User: The target is the bacterial D-alanine--poly(phosphoribitol) ligase subunit 2: MEKVRDFVTEYIQREYTISEQMDIMELNYIETGYIDSLGLVQFIATIEDEFAIEFTEDELENPDIKVVGKLIHLIEKKIDGREM

The starting design is a 93-residue minibinder: SSPRERIRELLEELRAARRRAPLGRVAGRILMLRIIYIETDDKREALGAARLMKEYARELAEIAGGDEEVRRLAERMEELAEEIIEELEEEAQ

Here is the predicted structure of the unmutated complex.
Amino acid sequence: MEKVRDFVTEYIQREYTISEQMDIMELNYIETGYIDSLGLVQFIATIEDEFAIEFTEDELENPDIKVVGKLIHLIEKKIDGREM
Amino acid sequence: SSPRERIRELLEELRAARRRAPLGRVAGRILMLRIIYIETDDKREALGAARLMKEYARELAEIAGGDEEVRRLAERMEELAEEIIEELEEEAQ
């Protein structure tokens, strides 16, 4: 849980400094320009490789994936649903 | 037919192949590029997406193993990506 949040937020912060007054969990990192459309594909690929998960087409098309807190929740859900 | 229609057709074939074969994360990444490709008016984004599609199509061919249907699909995706790259590079001259 903390590993997913740290990975996602640190990835986004590598390019941009996020204000301490901003609730990062509510950040839409695409609409604000922190990550562009091609960057999103690379970000998702990096996440899939890091946590050994696979997003479905429906998940990738859902605008929730562009909001930090909702993305973290989806990743955690995928990790919990993963079978060995 | 237009590149968008040709991409859509290949993606429908990819979805069908996913239902019968484990294509892994590569299939998801190719499908995600469709979102960029269909929705963007930016030629540089389209070019970048086509270059990634070419790379992922090569990976798809590698994981196909003996599945000739998936291998041929991957080859067609790579060919389409190459055509798009050439077309966009000519427009940038």
């Amino acid at each position: 849980m903390e590993k997913v949040r740290d990975f996602v937020t640190e990835y986004i912060q590598r390019e941009y400094t996020i204000s301490e007054q901003m609730d990062i969990m509510e950040l839409n990192y695409i609409e604000t320009g922190y990550i562009d459309s091609l960057g999103l594909v690379q970000f998702i690929a990096t996440i899939e490789d890091e946590f050994a998960i696979e997003f479905t087409e429906d998940e990738l098309e859902n605008p929730d994936i562009k909001v930090v807190g909702k993305l973290i929740h989806l990743i955690e859900k995928k990790i919990d649903g993963r079978e060995m | 037919s237009s590149p968008r229609e040709r991409i859509r057709e290949l993606l429908e074939e990819l979805r069908a192949a996913r239902r019968r074969a484990p294509l892994g994360r590569v299939a998801g990444r190719i499908l995600m590029l469709r979102i960029i490709y269909i929705e963007t008016d930016d030629k540089r984004e389209a070019l970048g997406a086509a270059r990634l599609m070419k790379e992922y199509a090569r990976e798809l061919a590698e994981i196909a193993g003996g599945d000739e249907e998936v291998r041929r699909l991957a080859e067609r995706m790579e060919e389409l990506a190459e055509e798009i790259i050439e077309e966009l590079e000519e427009e940038a001259q």

How does it sit on the target?

Model: Mostly through its second helix. Binder Met32, Leu33 and Ile36, with Leu52 from helix 3, cover a largely nonpolar patch around target Leu38, Leu40, Val41, Ile44 and Leu60. Binder arginines from helices 1 and 2 pair with the target's Glu48, Asp49, Glu54, Glu57 and Glu61. These structures and all the effects on binding, however believable, are computed rather than measured.

User: What happens in the opening round, with the binder substitutions R15V and R25D?

Model: Binder Arg15 forms a salt bridge with target Glu57. Binder Arg25 pairs with target Asp49, hydrogen-bonds to the Ile53 backbone and rests against Glu48, Ala52 and Glu54. The variant is predicted to bind worse, and its placement is uncertain. Losing two positive charges and adding a negative one probably suits this acidic surface poorly.

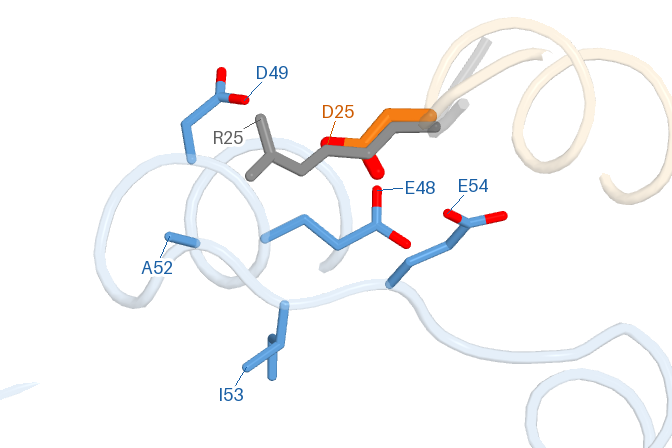
R25D, with the variant laid onto the earlier pose, showing the old side chain in gray, the new in orange, and target Glu48, Asp49, Ala52, Ile53 and Glu54 in blue. In every panel, a dashed line is a polar contact in that particular model; only those that persist from model to model count as bonds in the text.

User: What about L33Q with R34K?

Model: Binder Leu33 lies against target Val41, and binder Arg34 pairs with target Glu57 and Glu61. The pair comes out behind in the prediction, with no reliable pose. Polar glutamine may be a poor partner for valine, though its effect cannot be separated from the lysine's.

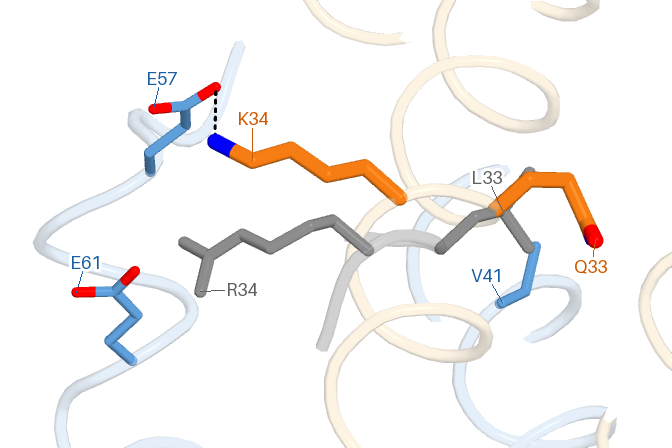
R34K and L33Q with target Val41, Glu57 and Glu61.

User: And M32N alone?

Model: Binder Met32 nestles among target Leu40, Val41, Ile44 and Leu60. The substitution is expected to reduce affinity. Its new contacts are unclear, but asparagine is probably too short and polar for that greasy surface.

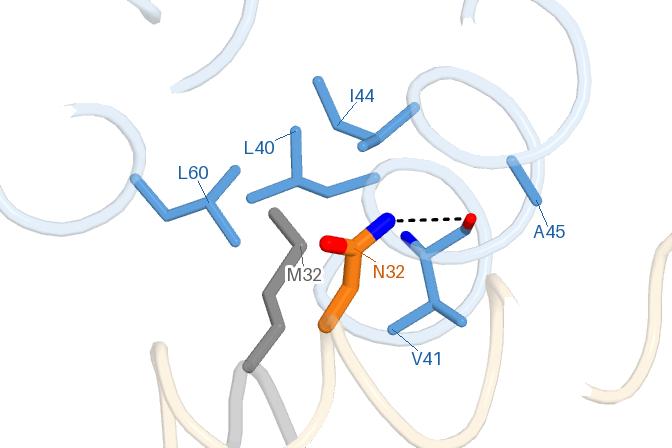
M32N with target Leu40, Val41, Ile44, Ala45 and Leu60.

User: How do R25E, I35W and E45R fare together?

Model: Binder Arg25 has its salt bridge to target Asp49. Binder Ile35 only grazes target Glu61, as binder Glu45 does target Ser37 and Leu38. This variant is predicted to bind worse and has no dependable placement. A glutamate facing target Glu48, Asp49 and Glu54 could be repelled, although the other substitutions may contribute.

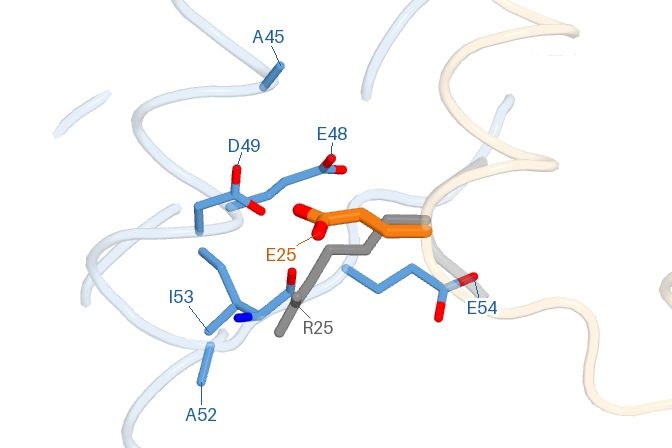
R25E, with the variant laid onto the earlier pose, near target Glu48, Asp49 and Glu54.

User: What does L31I do?

Model: Binder Leu31 just brushes target Glu57. Predicted binding is essentially unchanged, so the starting design remains the incumbent. The pose is too uncertain to read, but the two side chains are alike in size and chemistry.

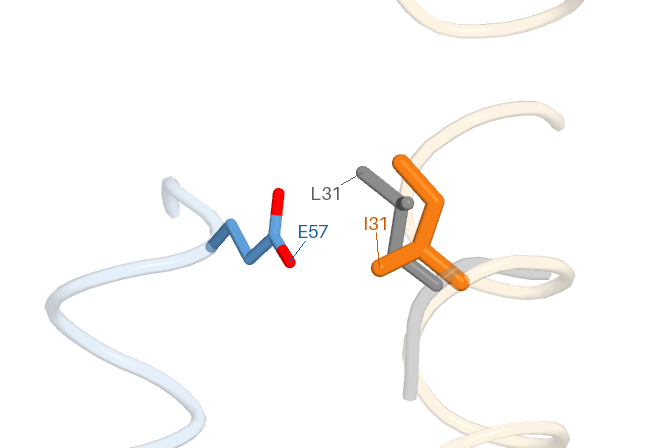
L31I beside target Glu57.

User: And R34L?

Model: This removes the binder arginine that pairs with target Glu57 and Glu61. The variant is predicted to bind far better and becomes the incumbent. Binder Leu34 makes no lasting target contact. Elsewhere, binder Glu45 settles against target Leu38, and binder Arg18 loses its bridge to target Glu54. These contacts do not explain so large a gain; leucine may help the binder's own helices pack.

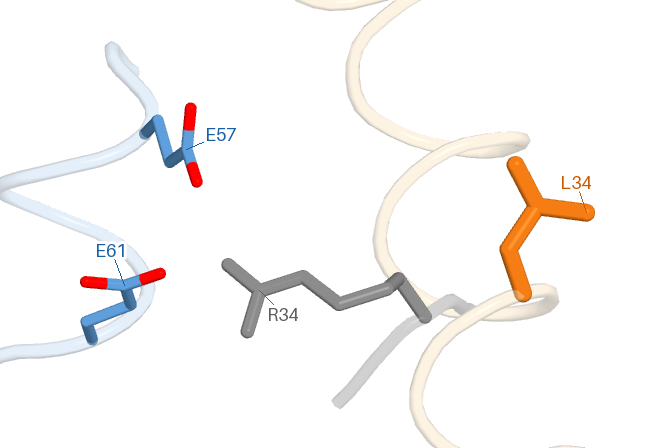
R34L with target Glu57 and Glu61.

User: With Leu34 in the binder, what does R15G do?

Model: Binder Arg15 now pairs with both target Glu57 and Glu61. Glycine comes out far behind in the prediction. It has no persistent contact, although binder Leu52 gains one with target Gln42. The lost charge pairing probably matters, and glycine may also loosen helix 1.

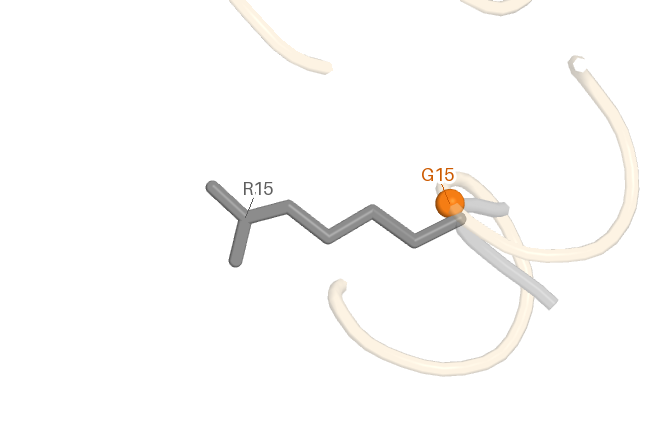
R15G, with the old binder laid onto the new pose and no target residue near enough to draw.

User: What about R18H, M32F and L52N?

Model: In the incumbent, binder Met32 rests on target Val41 and Leu60. Binder Arg18 skims target Phe55 and Glu57, and binder Leu52 skims target Leu38. The combination is expected to reduce affinity sharply, and it yields no trustworthy pose. A rigid ring may not fit where methionine bends, or asparagine may weaken nonpolar packing; this round cannot tell.

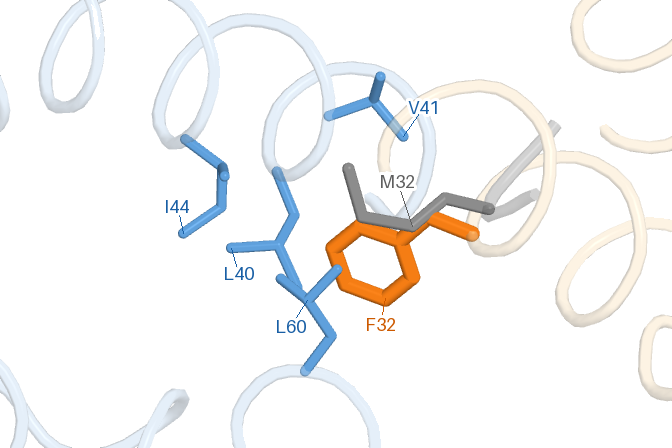
M32F with target Leu40, Val41, Ile44 and Leu60.

User: How does G28L fare?

Model: Binder Gly28 makes only glancing contact with target Leu60. The variant is predicted to bind worse, even though the new leucine lies against target Thr56, Glu57 and Leu60. Binder Arg25 trades its contact with target Ala52 for a hydrogen bond to the Glu48 backbone. The added bulk may nudge helix 2 out of a closer fit.

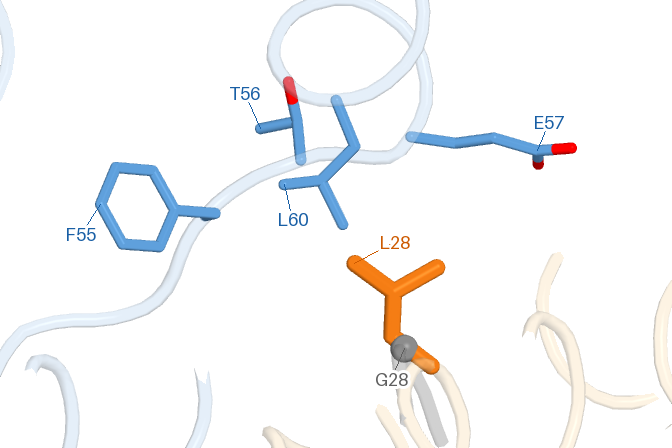
G28L with target Phe55, Thr56, Glu57 and Leu60.

User: And M32N on this incumbent?

Model: Here the methionine covers target Val41 and Leu60. The variant comes out far behind in the prediction. Binder Asn32 hardly reaches either residue. Despite some new contacts elsewhere, binder Arg15 loses its bridge to target Glu57, and binder Arg25 lets go of target Ala52 and Ile53. This suggests that methionine also helps seat the surrounding polar contacts.

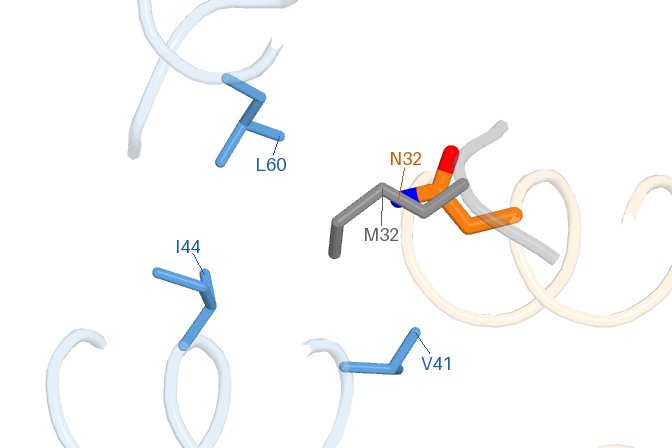
M32N with target Val41, Ile44 and Leu60.

User: What comes of L31I, I35K and M77I?

Model: Binder Leu31 leans on target Glu57, binder Ile35 grazes target Glu61, and binder Met77, in helix 4, has no regular target contact. The trio is expected to enhance affinity, and all three are carried forward. Binder Lys35 forms salt bridges with target Glu57 and Glu61, while binder Ile31 makes only light contact and Ile77 no lasting one. Binder Arg18 regains target Glu54 and bonds to the Phe55 backbone. Lysine between two acids is a plausible cause, but it is not tested alone.

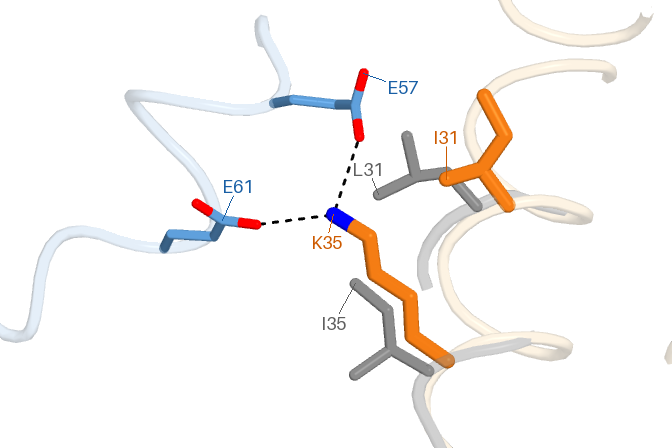
I35K and L31I with target Glu57 and Glu61.

User: What about P3R, R29K and L33F?

Model: Binder Pro3 has no stable target contact. Binder Arg29 rests on target Ala45 and pairs with Glu48 and Asp49, while binder Leu33 meets target Val41. The variant is predicted to bind much worse, with no clear pose. Lysine preserves the charge, so crowding by phenylalanine is one possibility, though none of the three is isolated.

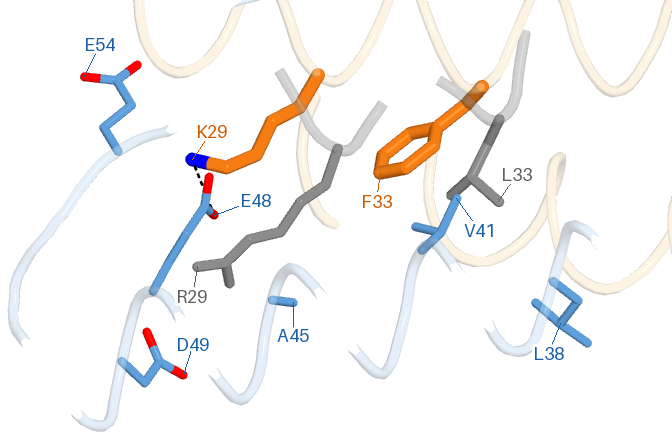
R29K and L33F with target Leu38, Val41, Ala45, Glu48, Asp49 and Glu54.

User: And R18K, R29Q and Y56G?

Model: Binder Arg18 holds target Glu54 and the Phe55 backbone, binder Arg29 bridges to target Glu48 and Asp49, and binder Tyr56 brushes target Val41 and Ala45. The prediction comes out about level, and the incumbent stays. Binder Lys18 keeps both interactions and adds target Thr56. Binder Gln29 keeps target Ala45 but loses the bridges, and binder Gly56 falls out of contact. Those bridges appear dispensable, unless the other substitutions compensate.

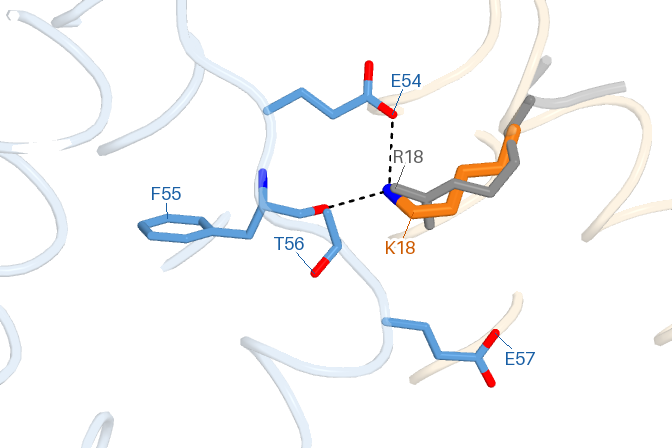
R18K with target Glu54, Phe55, Thr56 and Glu57.

User: How do A21G, R29V and Y56I compare?

Model: Binder Ala21, in a loop, lightly touches target Glu54, and binder Arg29 and Tyr56 sit as just described. This set comes out far behind in the prediction, and the binder docks differently. Its Val29 meets target Leu40, Val41 and Ile44, its Ile56 meets target Ser37 and Val41, and its Gly21 has no lasting contact. The new nonpolar side chains may favor a different, poorer arrangement on the hydrophobic patch.

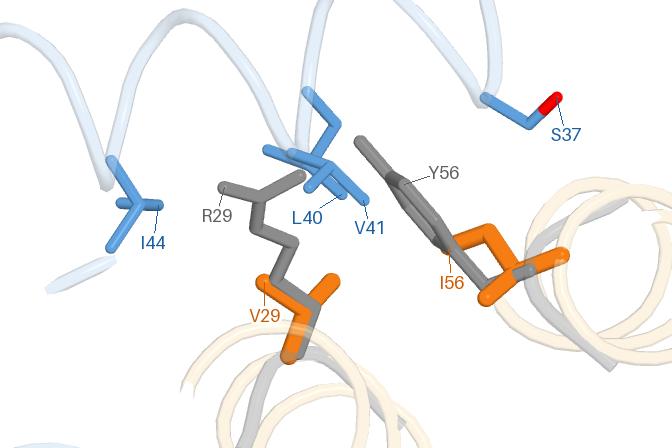
R29V and Y56I, with the old binder laid onto the new pose, beside target Ser37, Leu40, Val41 and Ile44.

User: What does A46K do?

Model: Binder Ala46, in helix 3, has no consistent contact with the target. Expected affinity stays about the same, and the substitution is not kept. Lysine finds no partner either, so extra positive charge seems of little use at this spot.

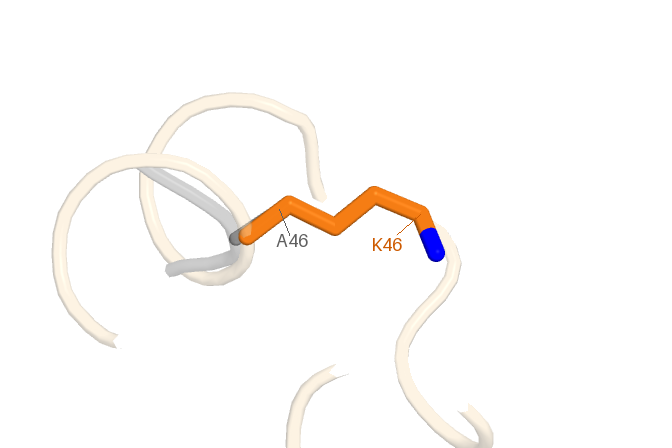
A46K, with no target residue near enough to draw.

User: And L52M with L80V?

Model: Binder Leu52 lies against target Leu38 and Gln42, while binder Leu80, in helix 4, has no stable target contact. The pair is predicted to bind better and gives the new incumbent. Binder Met52 keeps both contacts and adds target Val41; binder Val80 stays off the interface. Methionine's longer, flexible chain may cover the patch more fully, though an internal effect of the valine cannot be excluded.

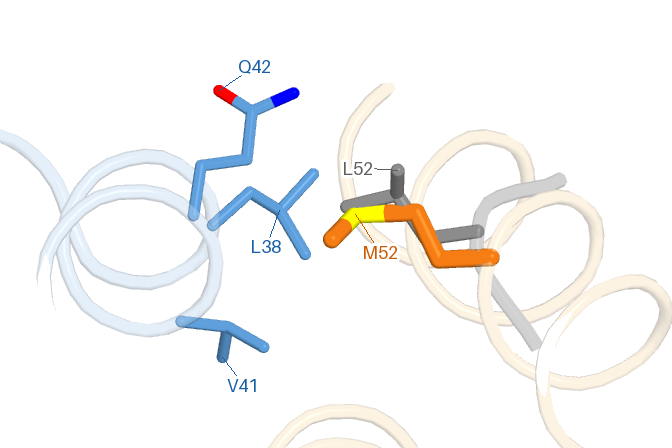
L52M with target Leu38, Val41 and Gln42.

User: What happens with K35W?

Model: Binder Lys35 pairs with target Glu57 and Glu61. Tryptophan is expected to reduce affinity greatly. It only grazes target Glu57, and binder Met32 loses its contact with target Leu40. A bulky neutral ring cannot replace the salt bridges, which supports a preference for positive charge here.

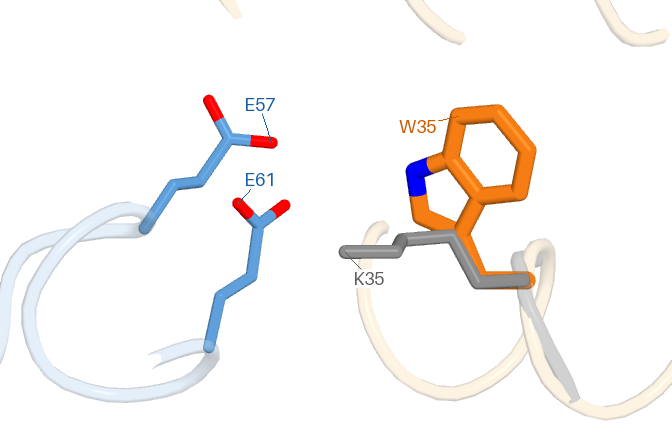
K35W with target Glu57 and Glu61.

User: What about R18Q?

Model: Binder Arg18 bridges to target Glu54 and hydrogen-bonds to the Phe55 backbone. The variant is predicted to bind about as well, leaving the incumbent in place. Glutamine retains just a faint touch on target Glu54, so those interactions seem to add little, perhaps because water competes for them.

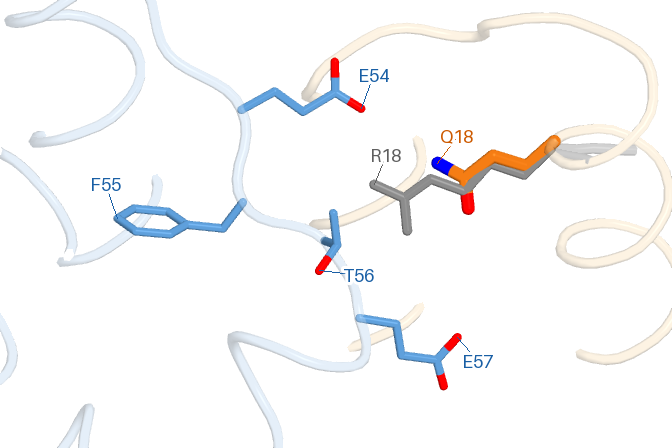
R18Q with target Glu54, Phe55, Thr56 and Glu57.

User: And L33N?

Model: Binder Leu33 rests on target Val41. Asparagine comes out behind in the prediction. It still meets that valine, and binder Met32 gains target Ile44, so lost contacts are not the explanation. Placing a polar amide against a nonpolar side chain probably costs it favorable bonds to water.

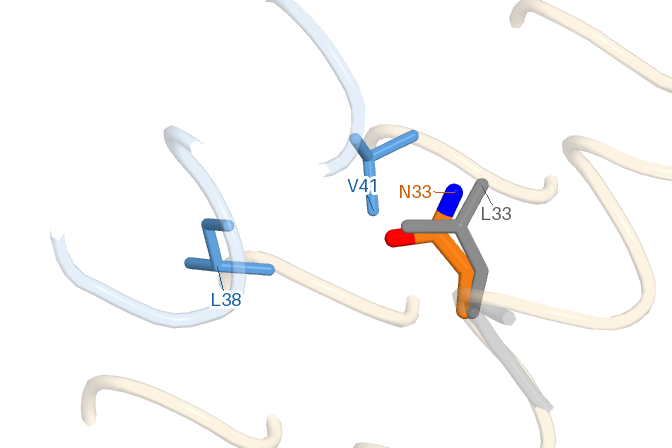
L33N with target Leu38 and Val41.

User: Which design is best overall?

Model: The incumbent carrying L31I, R34L, I35K, L52M, M77I and L80V, which has a confidently modelled interface and is predicted to bind far better than the start. Its sequence is: SSPRERIRELLEELRAARRRAPLGRVAGRIIMLLKIYIETDDKREALGAARMMKEYARELAEIAGGDEEVRRLAERIEEVAEEIIEELEEEAQ

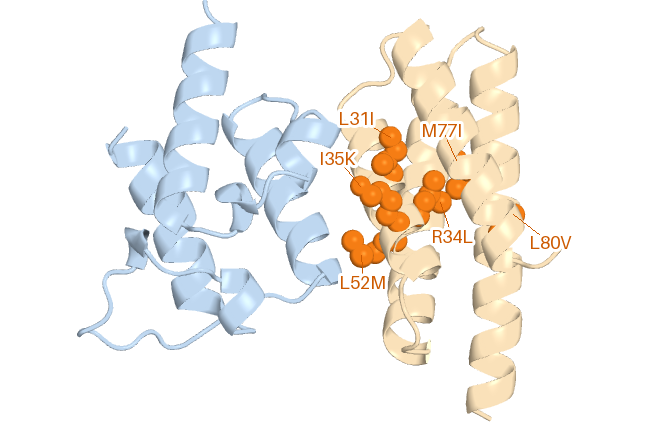
The whole final complex, with the target in pale blue, the binder in pale orange and the side chains that differ from the start as orange spheres.

User: What does this target want from a binder?

Model: The predictions favor a nonpolar center with well-placed positive charges around it. Binder Met32, Leu33, Ile36 and Met52 cover target Leu38, Leu40, Val41 and Leu60. Single substitutions support methionine at binder position 32 and leucine at 33, while methionine at 52 is favored only as part of a pair.

Around that center, the predictions favor binder Arg15 and Lys35 facing the target's Glu57 and Glu61 region and, on less direct evidence, binder Arg25 facing target Asp49. Salt bridges are not equally valuable: those of binder Arg18, and possibly Arg29, seem expendable, and position 34 does far better in the prediction with leucine than with a bridging arginine.

On the binder, the predictions argue against short polar side chains at 32 and 33, glycine at 15, and bulky nonpolar ones at 28 and 35. Acids at 25, phenylalanine at 32 or 33 and valine at 29 also warrant caution, though each appears only alongside other substitutions.